The target is a response regulatory domain-containing protein from Gammaproteobacteria: MTAYREVPWRLVFVSAVERKKFNVLIADDNQSDVFIITRGLAQFDAQCNVFDVQDGESLLTALGIDPVSGRPIAPQPIIPRPDLILIDLFMPKLYGLQALKMIKRDRRYQRTPCLLMSHSLSEHDRRQAGVIGACGILHKTDNPSNFRAAIRDLETVLSGGAKPRQTEPGDSRILR

The starting binder is an antibody Fv: VH: QVQLVESGGGVVQPGGSLRLSCAASGFTFDNFTMHWVRQVPGKGLEWVAIILSMVVFEYYADSVQGRFTISRDNSKKTLFLRMNSLRAEDTAVYYCAKEDDDIDDIAYWGQGTLVTVSS VL: DIQMTQSPSTLSASVGDRVTITCRASQGINRKLAWYQQKPGKAPKLLIYKASNLQSGVPSRFSGSGSGTEFTLTITSLQPEDFATYYCQQNHINYTFGQGTKVEIK

This is the structural model for those sequences.
């Protein structure tokens, strides 16, 4: 029996429905964005548990990755394996692209869909995200119609109806 | 009310390239998932590609992966399919298709544009 | 990929007949199944979504049923305009169409 310890992540929503649940990890220090995304996900047909971290170091620690070395840390306590990771580009302590790079080097998460979140991305950041292995970008918006579309898109990614393009090593994708 | 009009089809040699366009009207293009679906004349439907709206995310059928690129220009309300390294088996009518919110699947189709790959 | 198998491939029927087309998925897809009608030279038209919901403007003689791996499209009284090819399509994992069922006049 493993003793429960304080962890850098929060479980912000648990689905009440008994069917297969998806685990979604949101790395974003903006609590309003986390709340809005969590409410949107709570309403779709595939049930979600939502976990939240507020900085890049906490993101890696929640996944069982040492933020300094990138090596696995003791297996507990970490969150259940995520089915989707949303990573805000601007986070305290560690830039979102650097955290993503370390996640994608970890064999446990190499196939886990990771989306960057931003209101806008420079061309440089788009190129870097594609090279590092982000499967896409979620454009943050306060427009209600665009927000509804964003939630539907997240549901599509979670349900497995769309998957990131996988190609040869060294192949890069310029994210739009 | 929803209108999808494909263009850019034609005859091309194996190994060639084409770019298909789909002009959309009658809905807020920016907010909807779009698809390309193809049909060899006299044969069944084959899904080709999907592009999401607020998530930058595209996915392809295995048969076209690495050769075809789906894209969208929201300011022009236009969906594109760039087809490279074309093969005889890519000969088909190509349909532009739109998902709908309540349906969560392809709901509206254009009339298609014919691509013929022959030497 | 999830394979979608329709039966029969071709069906001969008369106006007024009850017609049943089946679609089997190679693995469970819950209710994530749509039915499309296609007439020669025309684009497909959505009939049924989420296994059993009738699309707006589709006559009530069309109905869908099923969940999991087995699905059925039923036309309760075949009309002259219903002679067409029918496709099932799943979107639980990717997008996959059945091979089609052609409904012909007897």
């Amino acid at each position: 029996m493993t003793a429960y310890r304080e962890v850098p992540w929060r479980l912000v929503f648990v689905s009440a429905v008994e069917r297969k649940k998806f685990n979604v990890l949101i790395a974003d220090d903006n609590q309003s964005d986390v709340f809005i995304i969590t409410r949107g996900l709570a309403q779709f047909d595939a049930q979600c548990n939502v976990f939240d971290v507020q900085d890049g170091e906490s993101l890696l620690t929640a996944l069982g990755i040492d933020p300094v070395s990138g090596r696995p840390i003791a297996p507990q306590p970490i969150i259940p394996r995520p089915d989707l990771i949303l990573i805000d580009l601007f986070m305290p302590k560690l830039y979102g692209l650097q955290a993503l790079k370390m996640i994608k080097r970890d064999r446990r998460y190499q196939r886990t869909p990771c989306l960057l979140m931003s209101h806008s991305l420079s061309e440089h950041d788009r190129r870097q995200a594609g090279v590092i292995g982000a499967c896409g970008i979620l454009h943050k918006t306060d427009n209600p119609s665009n927000f509804r579309a964003a939630i539907r898109d997240l549901e599509t990614v979670l349900s497995g109806g769309a998957k990131p393009r996988q190609t040869e090593p060294g192949d890069s994708r310029i994210l739009r | 009310q929803v209108q999808l009009v494909e263009s850019g089809g034609g005859v091309v040699q194996p190994g060639g390239s084409l770019r298909l366009s789909c002009a959309a009207s009658g809905f807020t293009f920016d907010n909807f998932t779009m698809h390309w679906v193809r049909q060899v004349p006299g044969k069944g439907l084959e899904w080709v590609a999907i592009i999401l709206s607020m998530v930058v995310f595209e996915y392809y059928a295995d048969s076209v992966q690495g050769r075809f690129t789906i894209s969208r220009d929201n300011s022009k309300k236009t969906l594109f399919l760039r087809m490279n390294s074309l093969r005889a088996e890519d000969t088909a009518v190509y349909y532009c298709a739109k998902e709908d919110d309540d349906i969560d699947d392809i709901a509206y189709w254009g009339q298609g544009t014919l691509v013929t790959v022959s030497s | 990929d999830i394979q979608m198998t329709q039966s029969p491939s071709t069906l001969s029927a008369s106006v007024g007949d009850r017609v049943t087309i089946t679609c089997r998925a190679s693995q469970g897809i819950n209710r994530k199944l749509a039915w499309y009608q296609q007439k020669p030279g025309k684009a497909p038209k959505l009939l049924i979504y989420k296994a059993s919901n009738l699309q707006s403007g589709v006559p009530s003689r069309f109905s869908g049923s099923g969940s999991g791996t087995e699905f059925t499209l039923t036309i309760t009284s075949l009309q002259p305009e219903d002679f067409a090819t029918y496709y099932c399509q799943q979107n639980h994992i990717n997008y996959t169409f059945g091979q089609g069922t052609k409904v012909e006049i007897k």

The site centers on a target helix running through Arg152, Asp153 and Thr156, which the binder initially meets mainly with its CDR-H2 loop. Binder residues carry H: for the heavy chain or L: for the light chain and are numbered sequentially along each; target residues have no prefix. Every structure and binding outcome here is computed, not measured. Each candidate mutates the working design, the best so far, and is compared with it.

With H:Phe57His, the binder is predicted to grip the target worse. The CDR-H2 phenylalanine packs against Cys135, Val157 and Lys163, whereas the histidine variant cannot be placed reliably. A smaller, more polar ring probably suits this largely nonpolar patch less well.

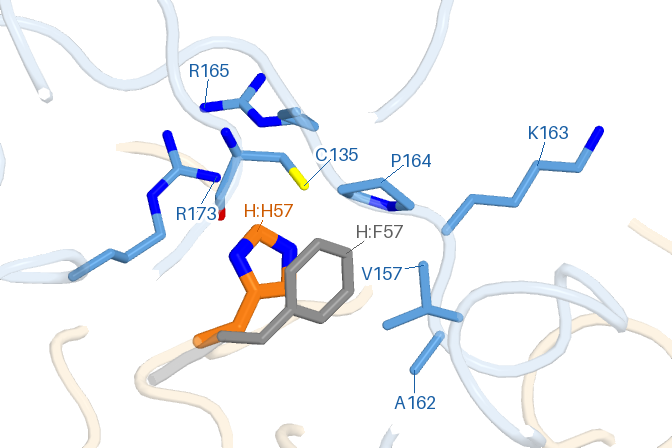
H:Phe57His near Cys135, Val157 and Lys163, with the old side chain in gray, the new one in orange and target residues in blue. Each close-up shows one of several predicted models, with close polar atoms joined by dashes; only those that persist from model to model count as bonds in the text.

With L:Lys32Arg in place, predicted binding is far weaker. The CDR-L1 lysine only grazes Ser159, and arginine leaves the binding mode uncertain. The charge is unchanged, and so slight a contact does not explain the loss.

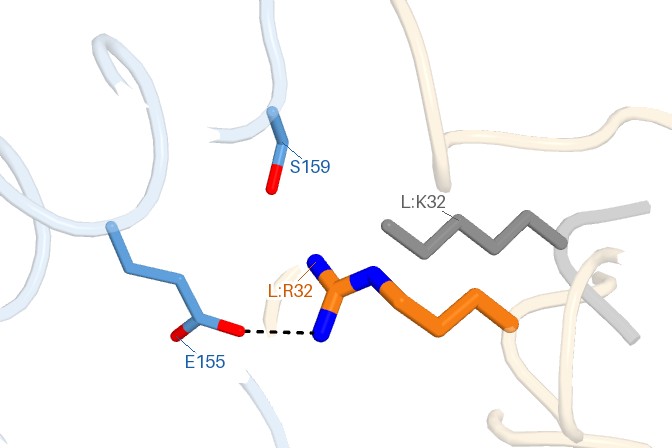
L:Lys32Arg near Glu155 and Ser159.

The H:Glu58Asp variant is a far stronger predicted binder and becomes the working design. Glutamate forms salt bridges with Arg173 and Arg176; the shorter aspartate pairs with Arg165 instead. In CDR-H3, H:Glu99 replaces H:Asp101 as the partner of Arg152, while H:Asp102 and H:Asp104 gain salt bridges to Arg148. The benefit may come from this wider rearrangement of charge pairs.

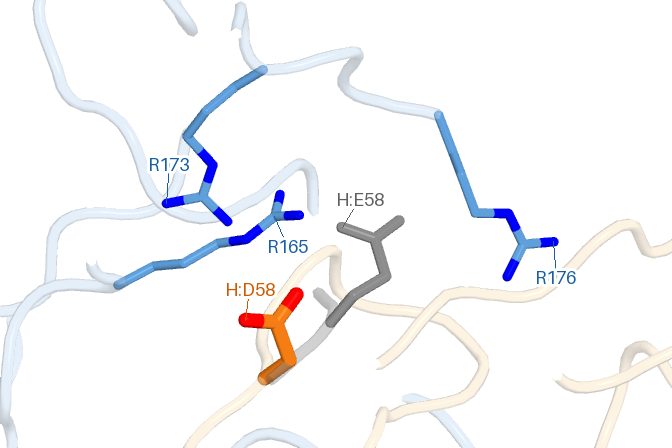
H:Glu58Asp with Arg165, Arg173 and Arg176.

With H:Leu52Ala + H:Phe57Leu, the modelled grip is much worse. The leucine at 52 rests on Asp153 and Thr156, and the phenylalanine on Cys135 and Val157. Shrinking both leaves no dependable pose, perhaps through lost packing, though neither mutation can be blamed individually.

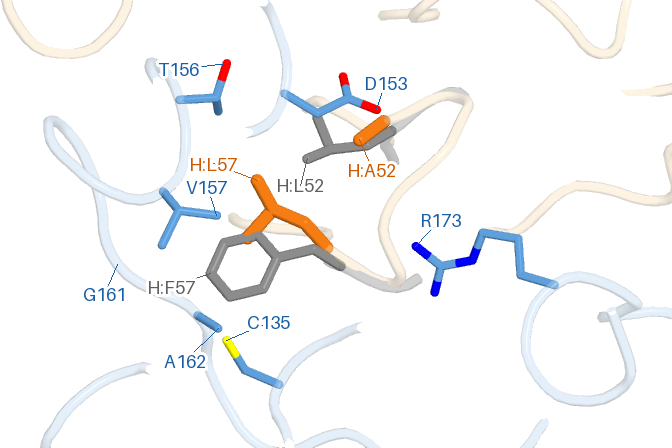
H:Leu52Ala + H:Phe57Leu near Cys135, Asp153, Thr156 and Val157.

Introducing H:Ser53Ala sharply weakens predicted binding. Either residue hydrogen-bonds to Asp153 through its backbone, so the local contact does not explain the result. Farther away, H:Asp104 loses its salt bridge to Arg148 and L:Tyr95 its hydrogen bond to Arg152, which may outweigh the relief of L:Lys50 leaving the like-charged Arg148.

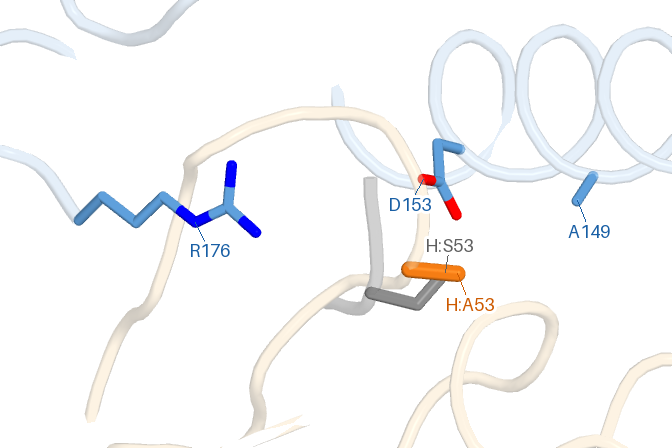
H:Ser53Ala near Ala149, Asp153 and Arg176.

The L:Tyr95Asp variant is a much weaker binder in the model. The CDR-L3 tyrosine hydrogen-bonds to Arg152. Aspartate might seem a natural partner for arginine, but it makes no lasting contact, probably because it is too short. H:Asp104 also loses bonds to Arg148 and Arg152.

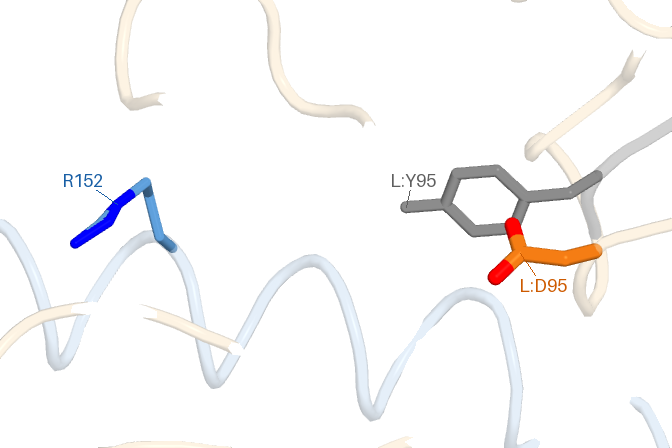
L:Tyr95Asp beside Arg152.

With H:Phe57Ile, the binder is expected to hold the target far less well. Phenylalanine's packing on Cys135 and Val157 gives way to an uncertain pose. Since both histidine and isoleucine fall short, the position seems to favor a side chain that is broad as well as nonpolar.

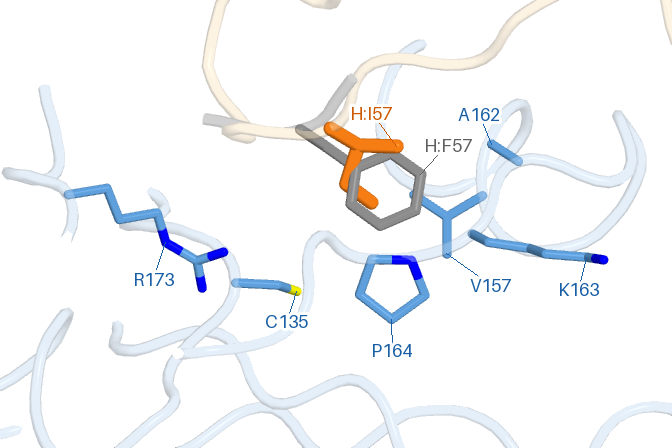
H:Phe57Ile near Cys135, Val157 and Lys163.

With L:Ile93Val in place, predicted binding is about the same, and the working design is unchanged. Both side chains merely brush Ser159, so one carbon fewer plausibly costs little. L:Asn30 gains a hydrogen bond to Arg19 without evident benefit.

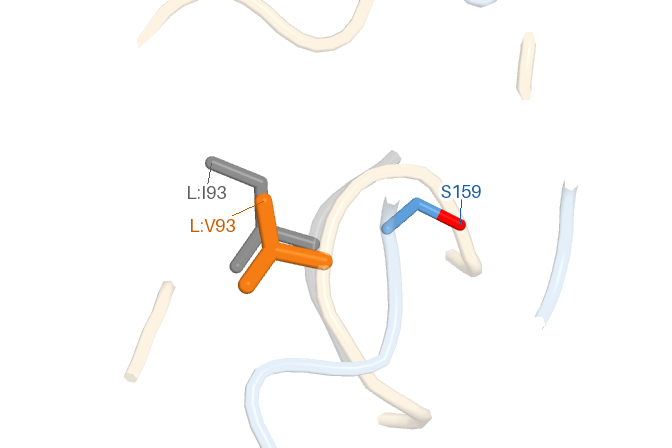
L:Ile93Val beside Ser159.

The L:Lys32Asn variant is a far weaker predicted binder. In the current working design, this lysine forms a salt bridge with Glu155. The short, neutral asparagine finds no stable partner, the binder shifts, and H:Glu99 and H:Asp104 lose their salt bridges to the helix. Given the earlier arginine result, lysine's shape may matter along with its charge.

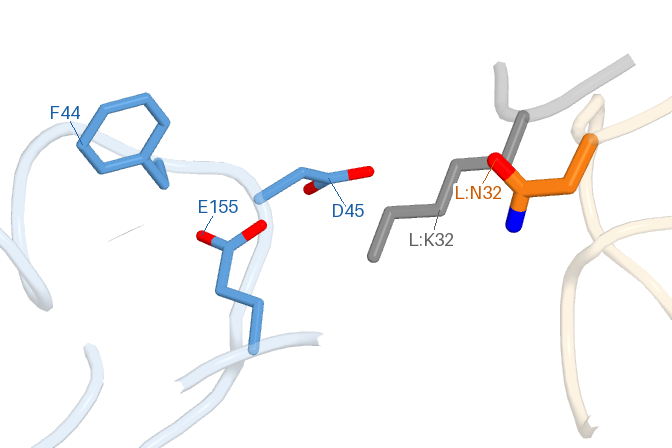
L:Lys32Asn near Phe44, Asp45 and Glu155.

With H:Leu52Glu, the computed grip is far worse. Leucine packs on Asp153 and Thr156, while the glutamate variant has no trustworthy placement. Putting a negative charge beside Asp153 is likely unfavorable.

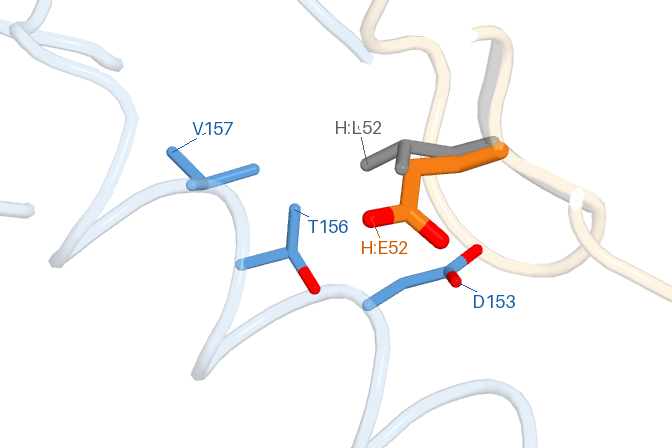
H:Leu52Glu, laid onto the working design's pose, near Asp153, Thr156 and Val157.

Introducing L:Asn91Arg weakens predicted binding. The CDR-L3 asparagine lightly touches Arg152 and Ser159, and arginine just as lightly touches Arg152 and Thr156. Arg152 regains H:Asp101 but loses hydrogen bonds to L:Tyr95 and the H:Asp104 backbone. A bulky positive neighbor may disturb its network.

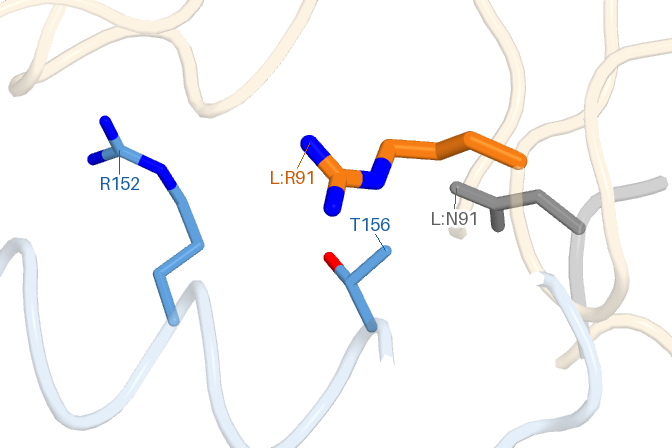
L:Asn91Arg near Arg152 and Thr156.

The H:Leu52Ile variant is a much weaker binder by prediction. Isoleucine matches leucine in size and hydrophobicity, yet the model can no longer settle on a pose. The fit against Asp153 and Thr156 apparently depends on shape, including where the side chain branches.

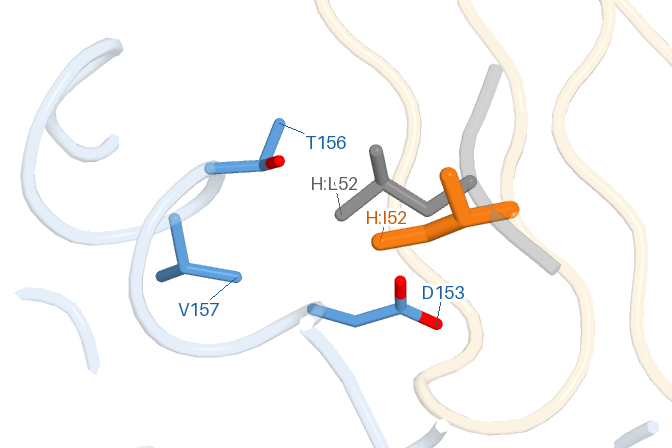
H:Leu52Ile near Asp153, Thr156 and Val157.

With H:Asp58Val, the binder is predicted to grip far worse. Aspartate forms a salt bridge with Arg165, which valine cannot do, and the pose becomes unreliable. A nonpolar group seems poorly matched to this arginine-rich loop.

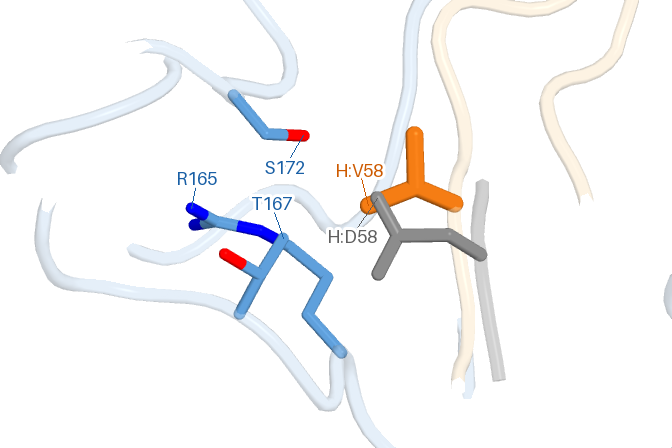
H:Asp58Val near Arg165, Thr167 and Ser172.

With H:Asp101Asn + H:Asp102Glu in place, predicted binding improves, and this becomes the working design. Position 101 trades a faint contact with Arg148 for one with Ser145. At 102, the longer glutamate keeps the Arg148 salt bridge and also packs against that arginine. H:Asp30 and H:Asn31 gain hydrogen bonds to Arg176, and H:Val55 replaces H:Phe57 against Cys135. These additions may help, but the credit cannot be divided between the mutations.

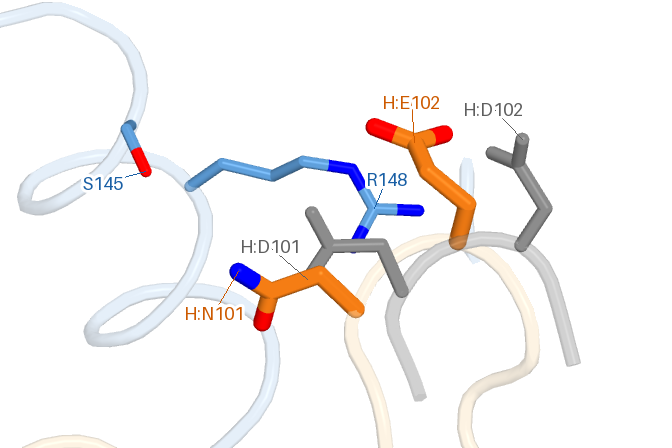
H:Asp101Asn + H:Asp102Glu near Ser145 and Arg148.

The H:Asp58Asn variant is a weaker predicted binder. Aspartate now only skims Arg165, Gln166, Thr167 and Arg173, and asparagine skims just Gln166 and Arg173. The two are similar in shape, suggesting that the charge helps even without a steady salt bridge. The hydrogen bonds from H:Asp30 and H:Asn31 to Arg176 also disappear.

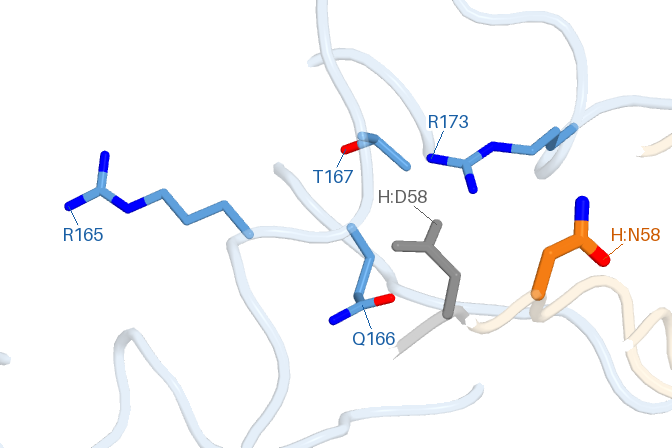
H:Asp58Asn near Arg165, Gln166, Thr167 and Arg173.

With H:Ser53Ala, tried now on the updated working design, the modelled grip is better, and the mutation is carried forward. Alanine keeps serine's backbone hydrogen bond to Asp153 and adds one to Arg176. H:Phe57, H:Tyr59 and H:Tyr60 gain packing on Pro113, Lys163 and Gln166, respectively, though H:Glu102 stops packing on Arg148. The same mutation scored far worse before the CDR-H3 changes, so its effect appears to depend on the rest of the binder.

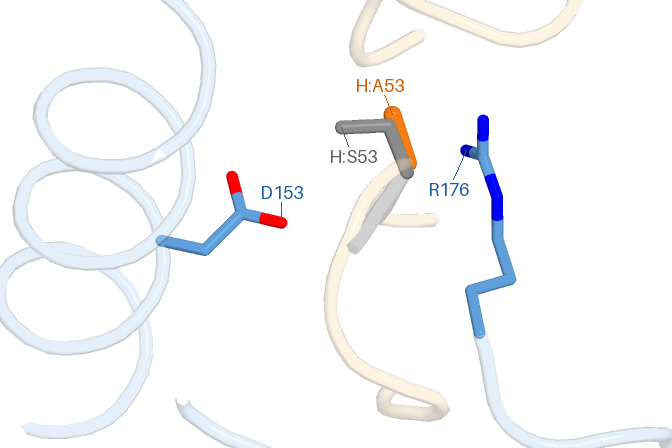
H:Ser53Ala with Asp153 and Arg176.

Introducing H:Asp58Thr lowers predicted binding. Here aspartate packs on Gln166 and forms a salt bridge with Arg173, whereas threonine makes only glancing contact with Arg165 and Gln166. The backbone bonds from H:Asp30 and H:Ala53 to Arg176 are lost too. Again, a neutral side chain seems unable to stand in for the acid.

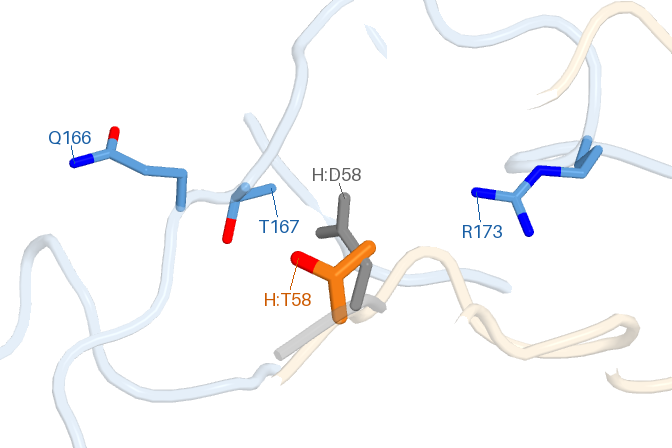
H:Asp58Thr near Gln166, Thr167 and Arg173.

The best design overall combines H:Ser53Ala + H:Glu58Asp + H:Asp101Asn + H:Asp102Glu. It has a confidently modelled interface and is predicted to bind far better than the starting Fv: VH: QVQLVESGGGVVQPGGSLRLSCAASGFTFDNFTMHWVRQVPGKGLEWVAIILAMVVFDYYADSVQGRFTISRDNSKKTLFLRMNSLRAEDTAVYYCAKEDNEIDDIAYWGQGTLVTVSS VL: DIQMTQSPSTLSASVGDRVTITCRASQGINRKLAWYQQKPGKAPKLLIYKASNLQSGVPSRFSGSGSGTEFTLTITSLQPEDFATYYCQQNHINYTFGQGTKVEIK

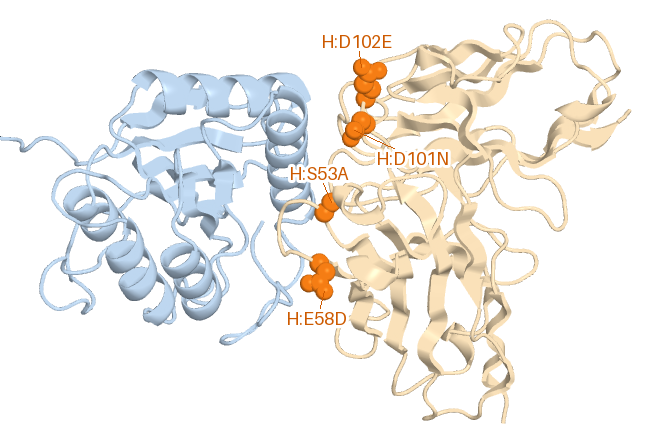
The whole final complex, with the target in pale blue, the binder in pale orange and the side chains that differ from the start as orange spheres.

Against this target, the predictions favor a closely fitted CDR-H2 supported by well-placed charges. H:Leu52 packs on Asp153 and Thr156, H:Phe57 on Pro113, Val157 and Arg165, and the backbone of heavy-chain residues 53 to 55 hydrogen-bonds to Asp153. Position H:58 prefers a short acid facing the arginine-rich loop, with aspartate ahead of glutamate and every neutral replacement tried. Alanine at H:53 is favored only alongside the H:Asn101 and H:Glu102 pair.

Along the helix, the models favor acids at H:99 and H:104 for the Arg148 and Arg152 patch, a tyrosine at L:95 to reach Arg152, and a lysine at L:32 for Glu155. Position L:93 accepts either isoleucine or valine. The predictions argue against removing the charge at H:58, adding an acid at H:52 or an arginine at L:91, and assuming that similar side chains are interchangeable at H:52, H:57 or L:32.